Interviewer: The target is an ArsR/SmtB family metalloregulator from Chromatiales: MDLESHPFFHALSDPTRIRCLALLHAHGDLCVCDLTRALDQSQPKISRHLALLRDVGVVQARREGVWMHYHVNRELPAWAKGVLDVALPAFSATPQGRADQLAWADKAERCSPGEVND

The starting antibody Fv is: VH: EVQLQQSGADLVKPGASVKLSCTASGFTFTDYDIHWVKQRPEQGLEWIGRIDPEDGGTKYDPKFQGKATITTDTSSNTAYLQLSSLTSEDTAVYYCASRDLAYDSGLDYWGQGTSVTVSS VL: DIQMTQSPASLSASVGETVTITCRASGNIADLLAWYQQKQGKSPQLLVYSNEPPEDGVPSRFSGSGSGTQYSLKINSLQPEDFGSYYCQHFARTPYTFGGGTKLEIK

Backbone model:
């Protein structure tokens, strides 16, 4: 588990990845469906960015039903966790960060684990 | 410096299609969304849709679903707007504009507009 | 979808006056709102985004304010070159709709 700082910061240097991380950091385990809806982005784009974060080791993935779920890697070294704990709440307080939290909170559009809505 | 250069004016017949172009220079094309905006004569601005040049992902206003198709060619830094089944309601100036997603902005840069006239 | 209601639709004012244009969103847009000026025959120009100071090259007499669903563009000490149309636009979620516009005429 050798997370180097350069790949870690490179993984954070994207607006879409920061938005994904901010929601995951605030709300824990989320499905790709939730992220796609909240960020108003295409599912292929969101999935690609989540895969990039997973490949670096910033997030971990699990499958539940037909949906992939992601969460911040619980085994991050203390320095990396510290960076996320400072940076992501700061982003969530910006206008875009607040708008993302409002979009996530909309229960009517939240996907159910393992279910397919018509 | 950032510039968006649009294709020239077009006069078309009802029922035809037209494809407008918008070529970007002065920025990394994949750092920006490209938006298309319609303005009918002496009327306001209407958002048509946008495209992410990174993966071609699009979003449209429902009013333009089936009317407009937005595409890109990243090798030439060009975005396109195709309008199908033209009617007199499609007579308008069409703008492309860019939005810098890295720094959270409005539509920072605008093309000069392309006039489309649909004559019967 | 979030709809923008912009008022007034037209406005006449004298040079030196202060005017205010408003936009109301049908849902919370978290300050993700832009103001544009469009002069006759020209492309729109971004003036203010997210209530931040005006864009480079835009006079400091332009300012945005508001939060949640209610937003305003204020033009202090109106100048002859401020004649034109003004539009708001939100970026909370697609479609990124514009307000209906305000035509500003200077007496």
């Amino acid at each position: 588990m050798d997370l180097e700082s350069h790949p870690f910061f490179h993984a954070l240097s994207d607006p879409t990845r920061i938005r994904c991380l901010a929601l995951l950091h605030a709300h824990g385990d989320l499905c790709v469906c939730d992220l796609t809806r909240a960020l108003d982005q295409s599912q292929p784009k969101i999935s690609r960015h989540l895969a990039l974060l997973r490949d670096v080791g910033v997030v971990q993935a699990r499958r539940e039903g037909v949906w992939m779920h992601y969460h911040v890697n619980r085994e991050l070294p203390a320095w990396a966790k510290g960076v996320l704990d400072v940076a992501l709440p700061a982003f969530s307080a910006t206008p875009q960060g607040r708008a993302d939290q409002l979009a996530w909170a909309d229960k009517a559009e939240r996907c159910s684990p393992g279910e397919v809505n018509d | 410096e950032v510039q968006l250069q649009q294709s020239g004016a077009d006069l078309v017949k009802p029922g035809a299609s037209v494809k407008l172009s918008c070529t970007a220079s002065g920025f990394t094309f994949t750092d920006y969304d490209i938006h298309w905006v319609k303005q009918r004569p002496e009327q306001g601005l209407e958002w048509i849709g946008r495209i992410d040049p990174e993966d071609g992902g699009t979003k449209y206003d429902p009013k333009f679903q089936g009317k407009a198709t937005i595409t890109t060619d990243t090798s030439s830094n060009t975005a396109y707007l195709q309008l199908s089944s033209l009617t007199s309601e499609d007579t308008a100036v069409y703008y492309c504009a860019s939005r810098d997603l890295a720094y959270d902005s409005g539509l920072d840069y605008w093309g000069q507009g392309t006039s489309v006239t649909v004559s019967s | 979808d979030i709809q923008m209601t912009q008022s007034p639709a037209s406005l006449s004012a004298s040079v030196g006056e202060t005017v205010t244009i408003t936009c109301r969103a049908s849902g919370n847009i978290a300050d993700l709102l832009a103001w544009y000026q469009q002069k006759q025959g020209k492309s729109p120009q971004l003036l203010v985004y997210s209530n931040e100071p005006p864009e480079d090259g835009v006079p400091s007499r332009f300012s945005g304010s508001g939060s949640g669903t209610q937003y305003s563009l204020k033009i202090n000490s109106l100048q002859p070159e401020d004649f034109g149309s003004y539009y708001c636009q939100h970026f909370a979620r697609t479609p990124y709709t514009f307000g209906g516009g305000t035509k500003l005429e200077i007496k």

Where do they meet?

Designer: Acidic and basic residues on the heavy chain (HC) face target Asp40, Lys45 and Arg48, while the light chain (LC) covers target Pro95 to Leu102 and reaches Asp40 and Glu109. Numbering is sequential along each chain. All structures and outcomes here are computed, not measured.

Interviewer: With that design as the reference, what does glycine in place of LC Ser50 do?

Designer: It underperforms in silico. This CDR-L2 serine only grazes target Pro95, so contacts hardly explain why the variant has no reliable pose. Glycine may loosen the loop.

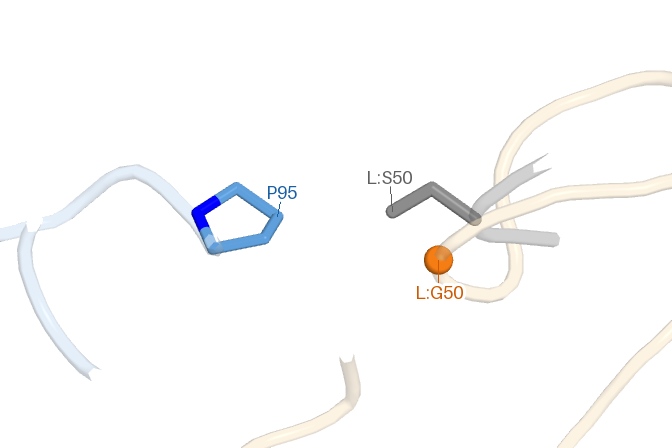
Glycine in place of LC Ser50 near target Pro95, with the old side chain gray, the new orange and target residues blue. The close-ups each come from a single predicted structure, whose polar contacts are dashed; the discussion ignores those that don't recur across predictions.

Interviewer: And glutamate in place of HC Asp52, in CDR-H2?

Designer: That is expected to hurt badly. The aspartate forms a salt bridge with target Lys45, and with glutamate the complex cannot be placed confidently. The charge is unchanged, so length probably matters.

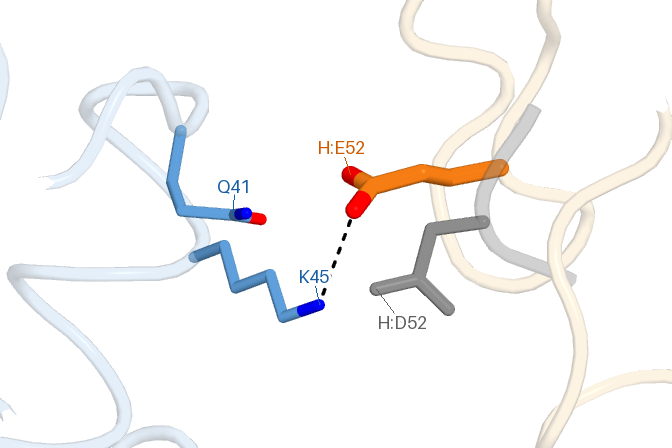
Glutamate in place of HC Asp52, with target Gln41 and Lys45.

Interviewer: What about glycine in place of LC Arg93, in CDR-L3?

Designer: It is predicted to be strongly deleterious. Arginine pairs with target Glu109, whereas the variant has no dependable pose. Lost charge or added flexibility could be responsible.

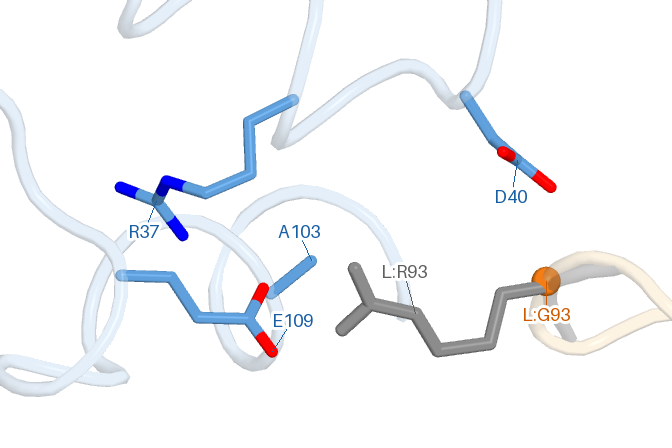
Glycine in place of LC Arg93, overlaid on the reference pose, with target Arg37, Asp40, Ala103 and Glu109.

Interviewer: How does asparagine in place of HC Lys59 fare?

Designer: It underperforms by a wide margin in silico. This CDR-H2 lysine lies against target Asp40 in a salt bridge. Asparagine is shorter and neutral, which may explain why the pose becomes uncertain.

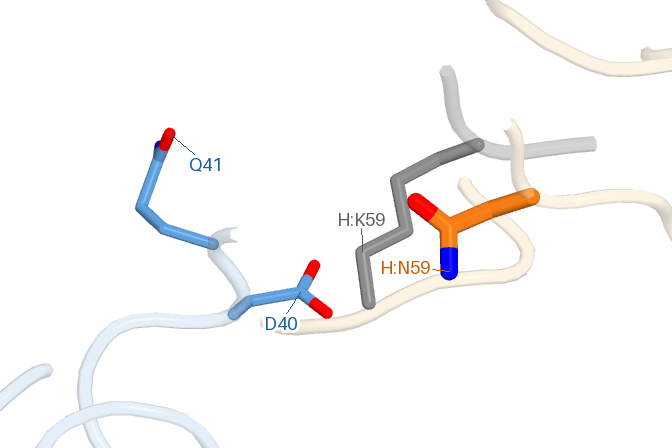
Asparagine in place of HC Lys59, with target Asp40 and Gln41.

Interviewer: What happens with glutamate in place of HC Asp104, in CDR-H3?

Designer: This is expected to help, and becomes the reference. Aspartate brushes target Pro95 and Gln96, while glutamate holds no consistent contact. LC Ser50 gains packing against target Pro95, but LC Asp31 loses it, and LC Thr94 stops packing against target Asp40. These shifts don't explain the gain.

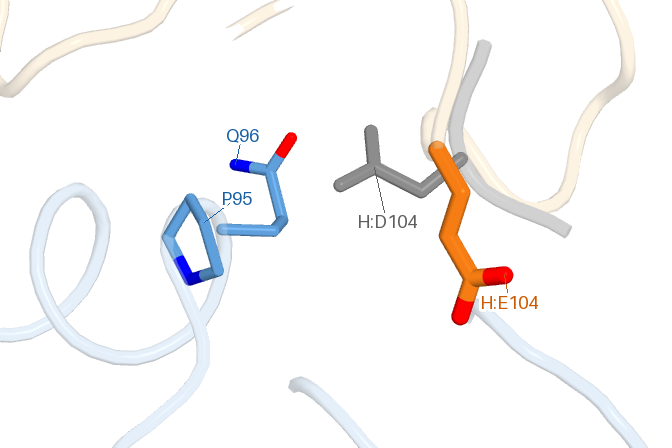
Glutamate in place of HC Asp104, with target Pro95 and Gln96.

Interviewer: And proline in place of HC Glu54, in CDR-H2?

Designer: The prediction is deleterious. Glutamate forms salt bridges with target Lys45 and Arg48 and hydrogen-bonds to His49, whereas proline merely skims Arg48. HC Asp55 picks up a bridge to that arginine, apparently not enough to compensate.

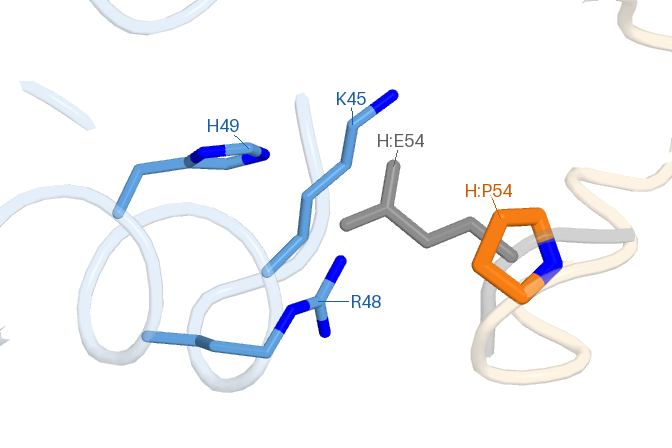
Proline in place of HC Glu54, with target Lys45, Arg48 and His49.

Interviewer: What does methionine in place of HC Leu101 bring?

Designer: It is predicted to be neutral, so leucine stays. Both barely reach target Pro15 from CDR-H3, and methionine adds only a glancing touch on target Lys45.

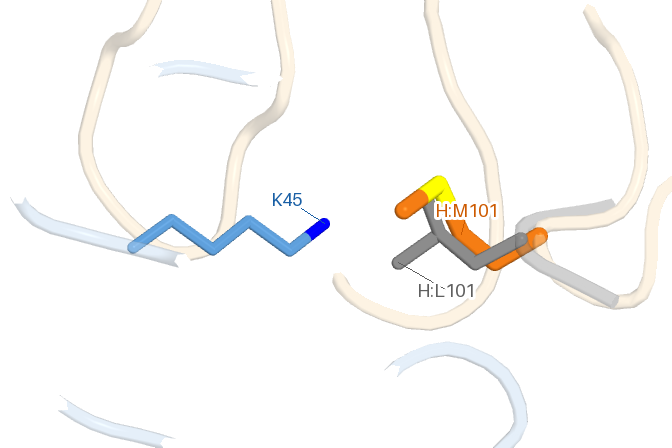
Methionine in place of HC Leu101, with target Lys45.

Interviewer: How about asparagine in place of LC Leu32, in CDR-L1?

Designer: It outperforms the reference in silico and replaces it. Leucine rests on target Pro95, Gln96 and Ala99. Asparagine keeps the Pro95 packing and hydrogen-bonds to that residue's backbone, plausibly a more specific anchor. HC Tyr103 also settles against target Pro15, Arg19 and Gln96, while LC Ala30 and Ser50 lose packing against target Ala99 and Pro95, respectively.

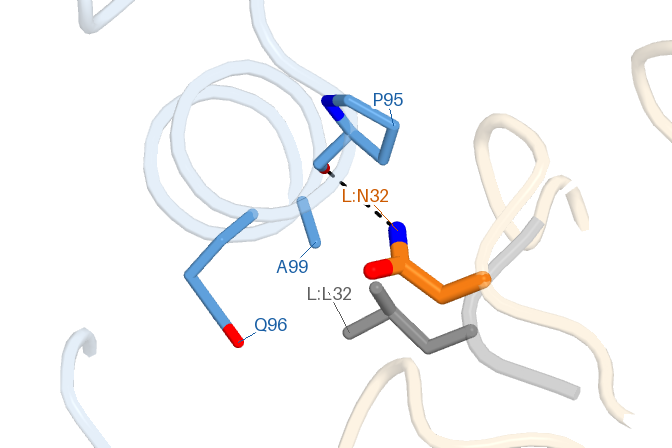
Asparagine in place of LC Leu32, with target Pro95, Gln96 and Ala99.

Interviewer: And tyrosine in place of HC Ala102, in CDR-H3?

Designer: This substitution is predicted to be beneficial and joins the reference. Alanine scarcely meets target Pro15, but tyrosine packs against it, as aromatic rings often do with proline. HC Tyr103 gives up its recent contacts, while HC Glu104 now packs against target Pro95 and hydrogen-bonds to target Thr94 and the Gln96 backbone. The gain may therefore involve the whole loop.

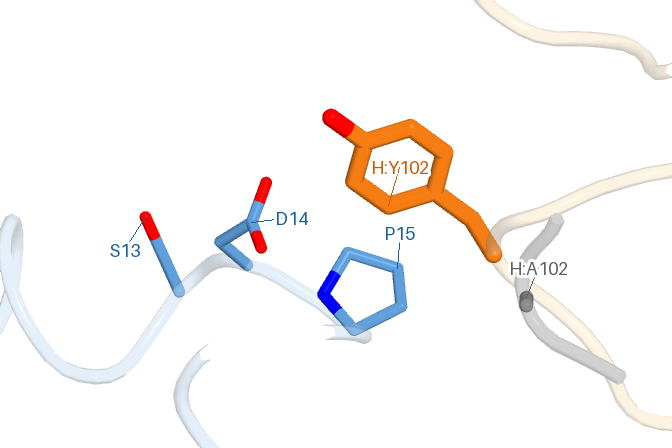
Tyrosine in place of HC Ala102, with target Ser13, Asp14 and Pro15.

Interviewer: What about lysine in place of HC Leu101?

Designer: It performs about the same in silico, and leucine remains. Either side chain only grazes target Pro15, suggesting a peripheral position. HC Glu54 loses its bridges to target Lys45 and Arg48, while HC Asp55 gains one to Arg48.

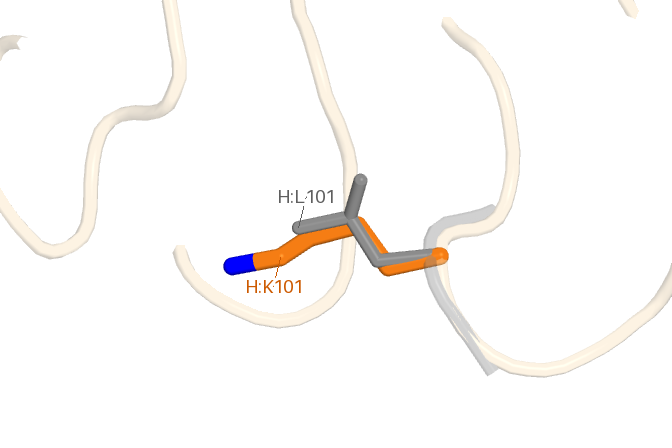
Lysine in place of HC Leu101, with no target residue close enough to draw.

Interviewer: What does a round with tryptophan in place of LC Asp31 show?

Designer: It is expected to hurt severely. This CDR-L1 aspartate sits against target Pro95 and pairs with target Arg98. Tryptophan removes the charge and adds bulk, either of which might explain why no convincing pose emerges.

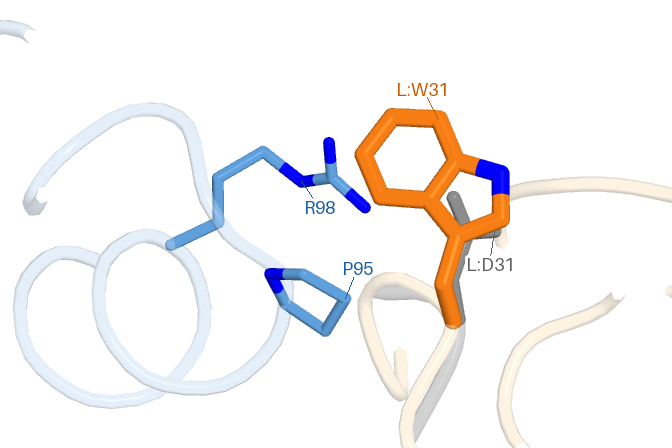
Tryptophan in place of LC Asp31, overlaid on the reference pose, with target Pro95 and Arg98.

Interviewer: And glutamate in place of HC Asp55, in CDR-H2?

Designer: It heavily underperforms in silico. Aspartate hydrogen-bonds to target Ser42. Glutamate instead leans on target Lys45, and HC Glu54 loses its packing there. The longer side chain seems to miss its partner and crowd its neighbor.

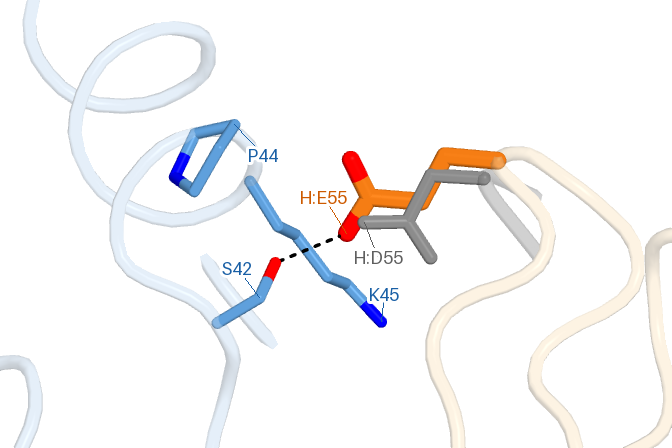
Glutamate in place of HC Asp55, with target Ser42, Pro44 and Lys45.

Interviewer: How does glutamate in place of HC Tyr102 compare?

Designer: It is predicted to be highly deleterious. Both pack against target Pro15, so the contacts alone don't explain it. A carboxylate may be unwelcome beside that nonpolar ring and target Asp14.

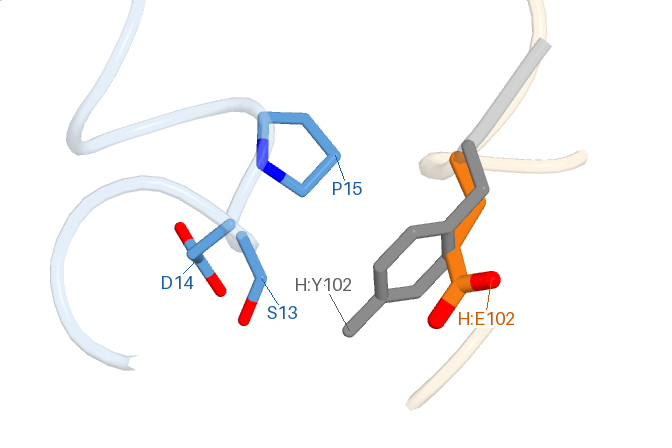
Glutamate in place of HC Tyr102, with target Ser13, Asp14 and Pro15.

Interviewer: What about aspartate in place of LC Ala30, in CDR-L1?

Designer: Expect it to hurt greatly. Alanine nestles against target Arg98 and hydrogen-bonds to it through its own backbone. With aspartate there is no trustworthy pose, perhaps because space is too tight despite the complementary charge.

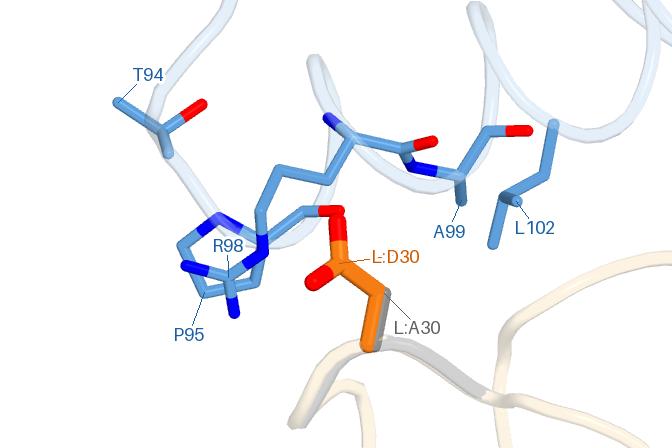
Aspartate in place of LC Ala30, overlaid on the reference pose, with target Thr94, Pro95, Arg98, Ala99 and Leu102.

Interviewer: Which design comes out best overall?

Designer: The one carrying HC Tyr102, HC Glu104 and LC Asn32. It far outperforms the start in silico, although its predicted interface is only moderately confident.

Its sequence is: VH: EVQLQQSGADLVKPGASVKLSCTASGFTFTDYDIHWVKQRPEQGLEWIGRIDPEDGGTKYDPKFQGKATITTDTSSNTAYLQLSSLTSEDTAVYYCASRDLYYESGLDYWGQGTSVTVSS VL: DIQMTQSPASLSASVGETVTITCRASGNIADNLAWYQQKQGKSPQLLVYSNEPPEDGVPSRFSGSGSGTQYSLKINSLQPEDFGSYYCQHFARTPYTFGGGTKLEIK

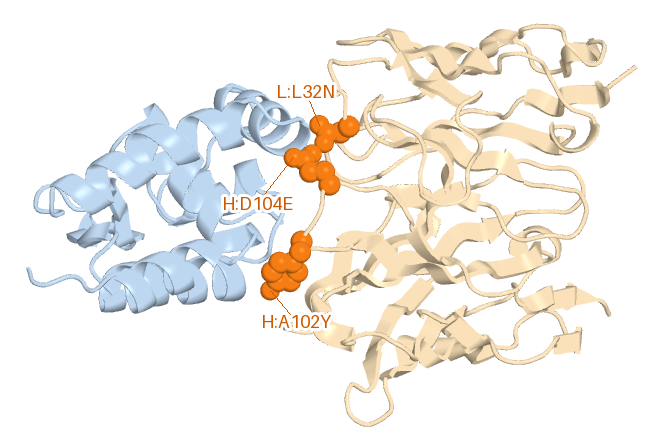
The whole final complex, with the target pale blue, the binder pale orange and side chains differing from the start as orange spheres.

Interviewer: So what does this target want from a binder?

Designer: The predictions favor matched charges of suitable length: HC Asp52 and Glu54 at target Lys45 and Arg48, HC Lys59 at target Asp40, and LC Asp31 at target Arg98. They also favor keeping LC Arg93, although its salt bridge is absent from the final model.

Target Pro15 suits an aromatic ring at HC 102. Hydrogen bonds come from HC Asp55 to target Ser42, from LC Thr94 to target Asp40, and from LC Asn32 and HC Glu104 to target residues 94 to 96. HC 101 tolerates the changes tried.

The predictions argue against lengthening HC Asp52 or Asp55, proline at HC 54, glycine at LC 50 or 93, a bulky ring at LC 31, and acids at LC 30 or HC 102.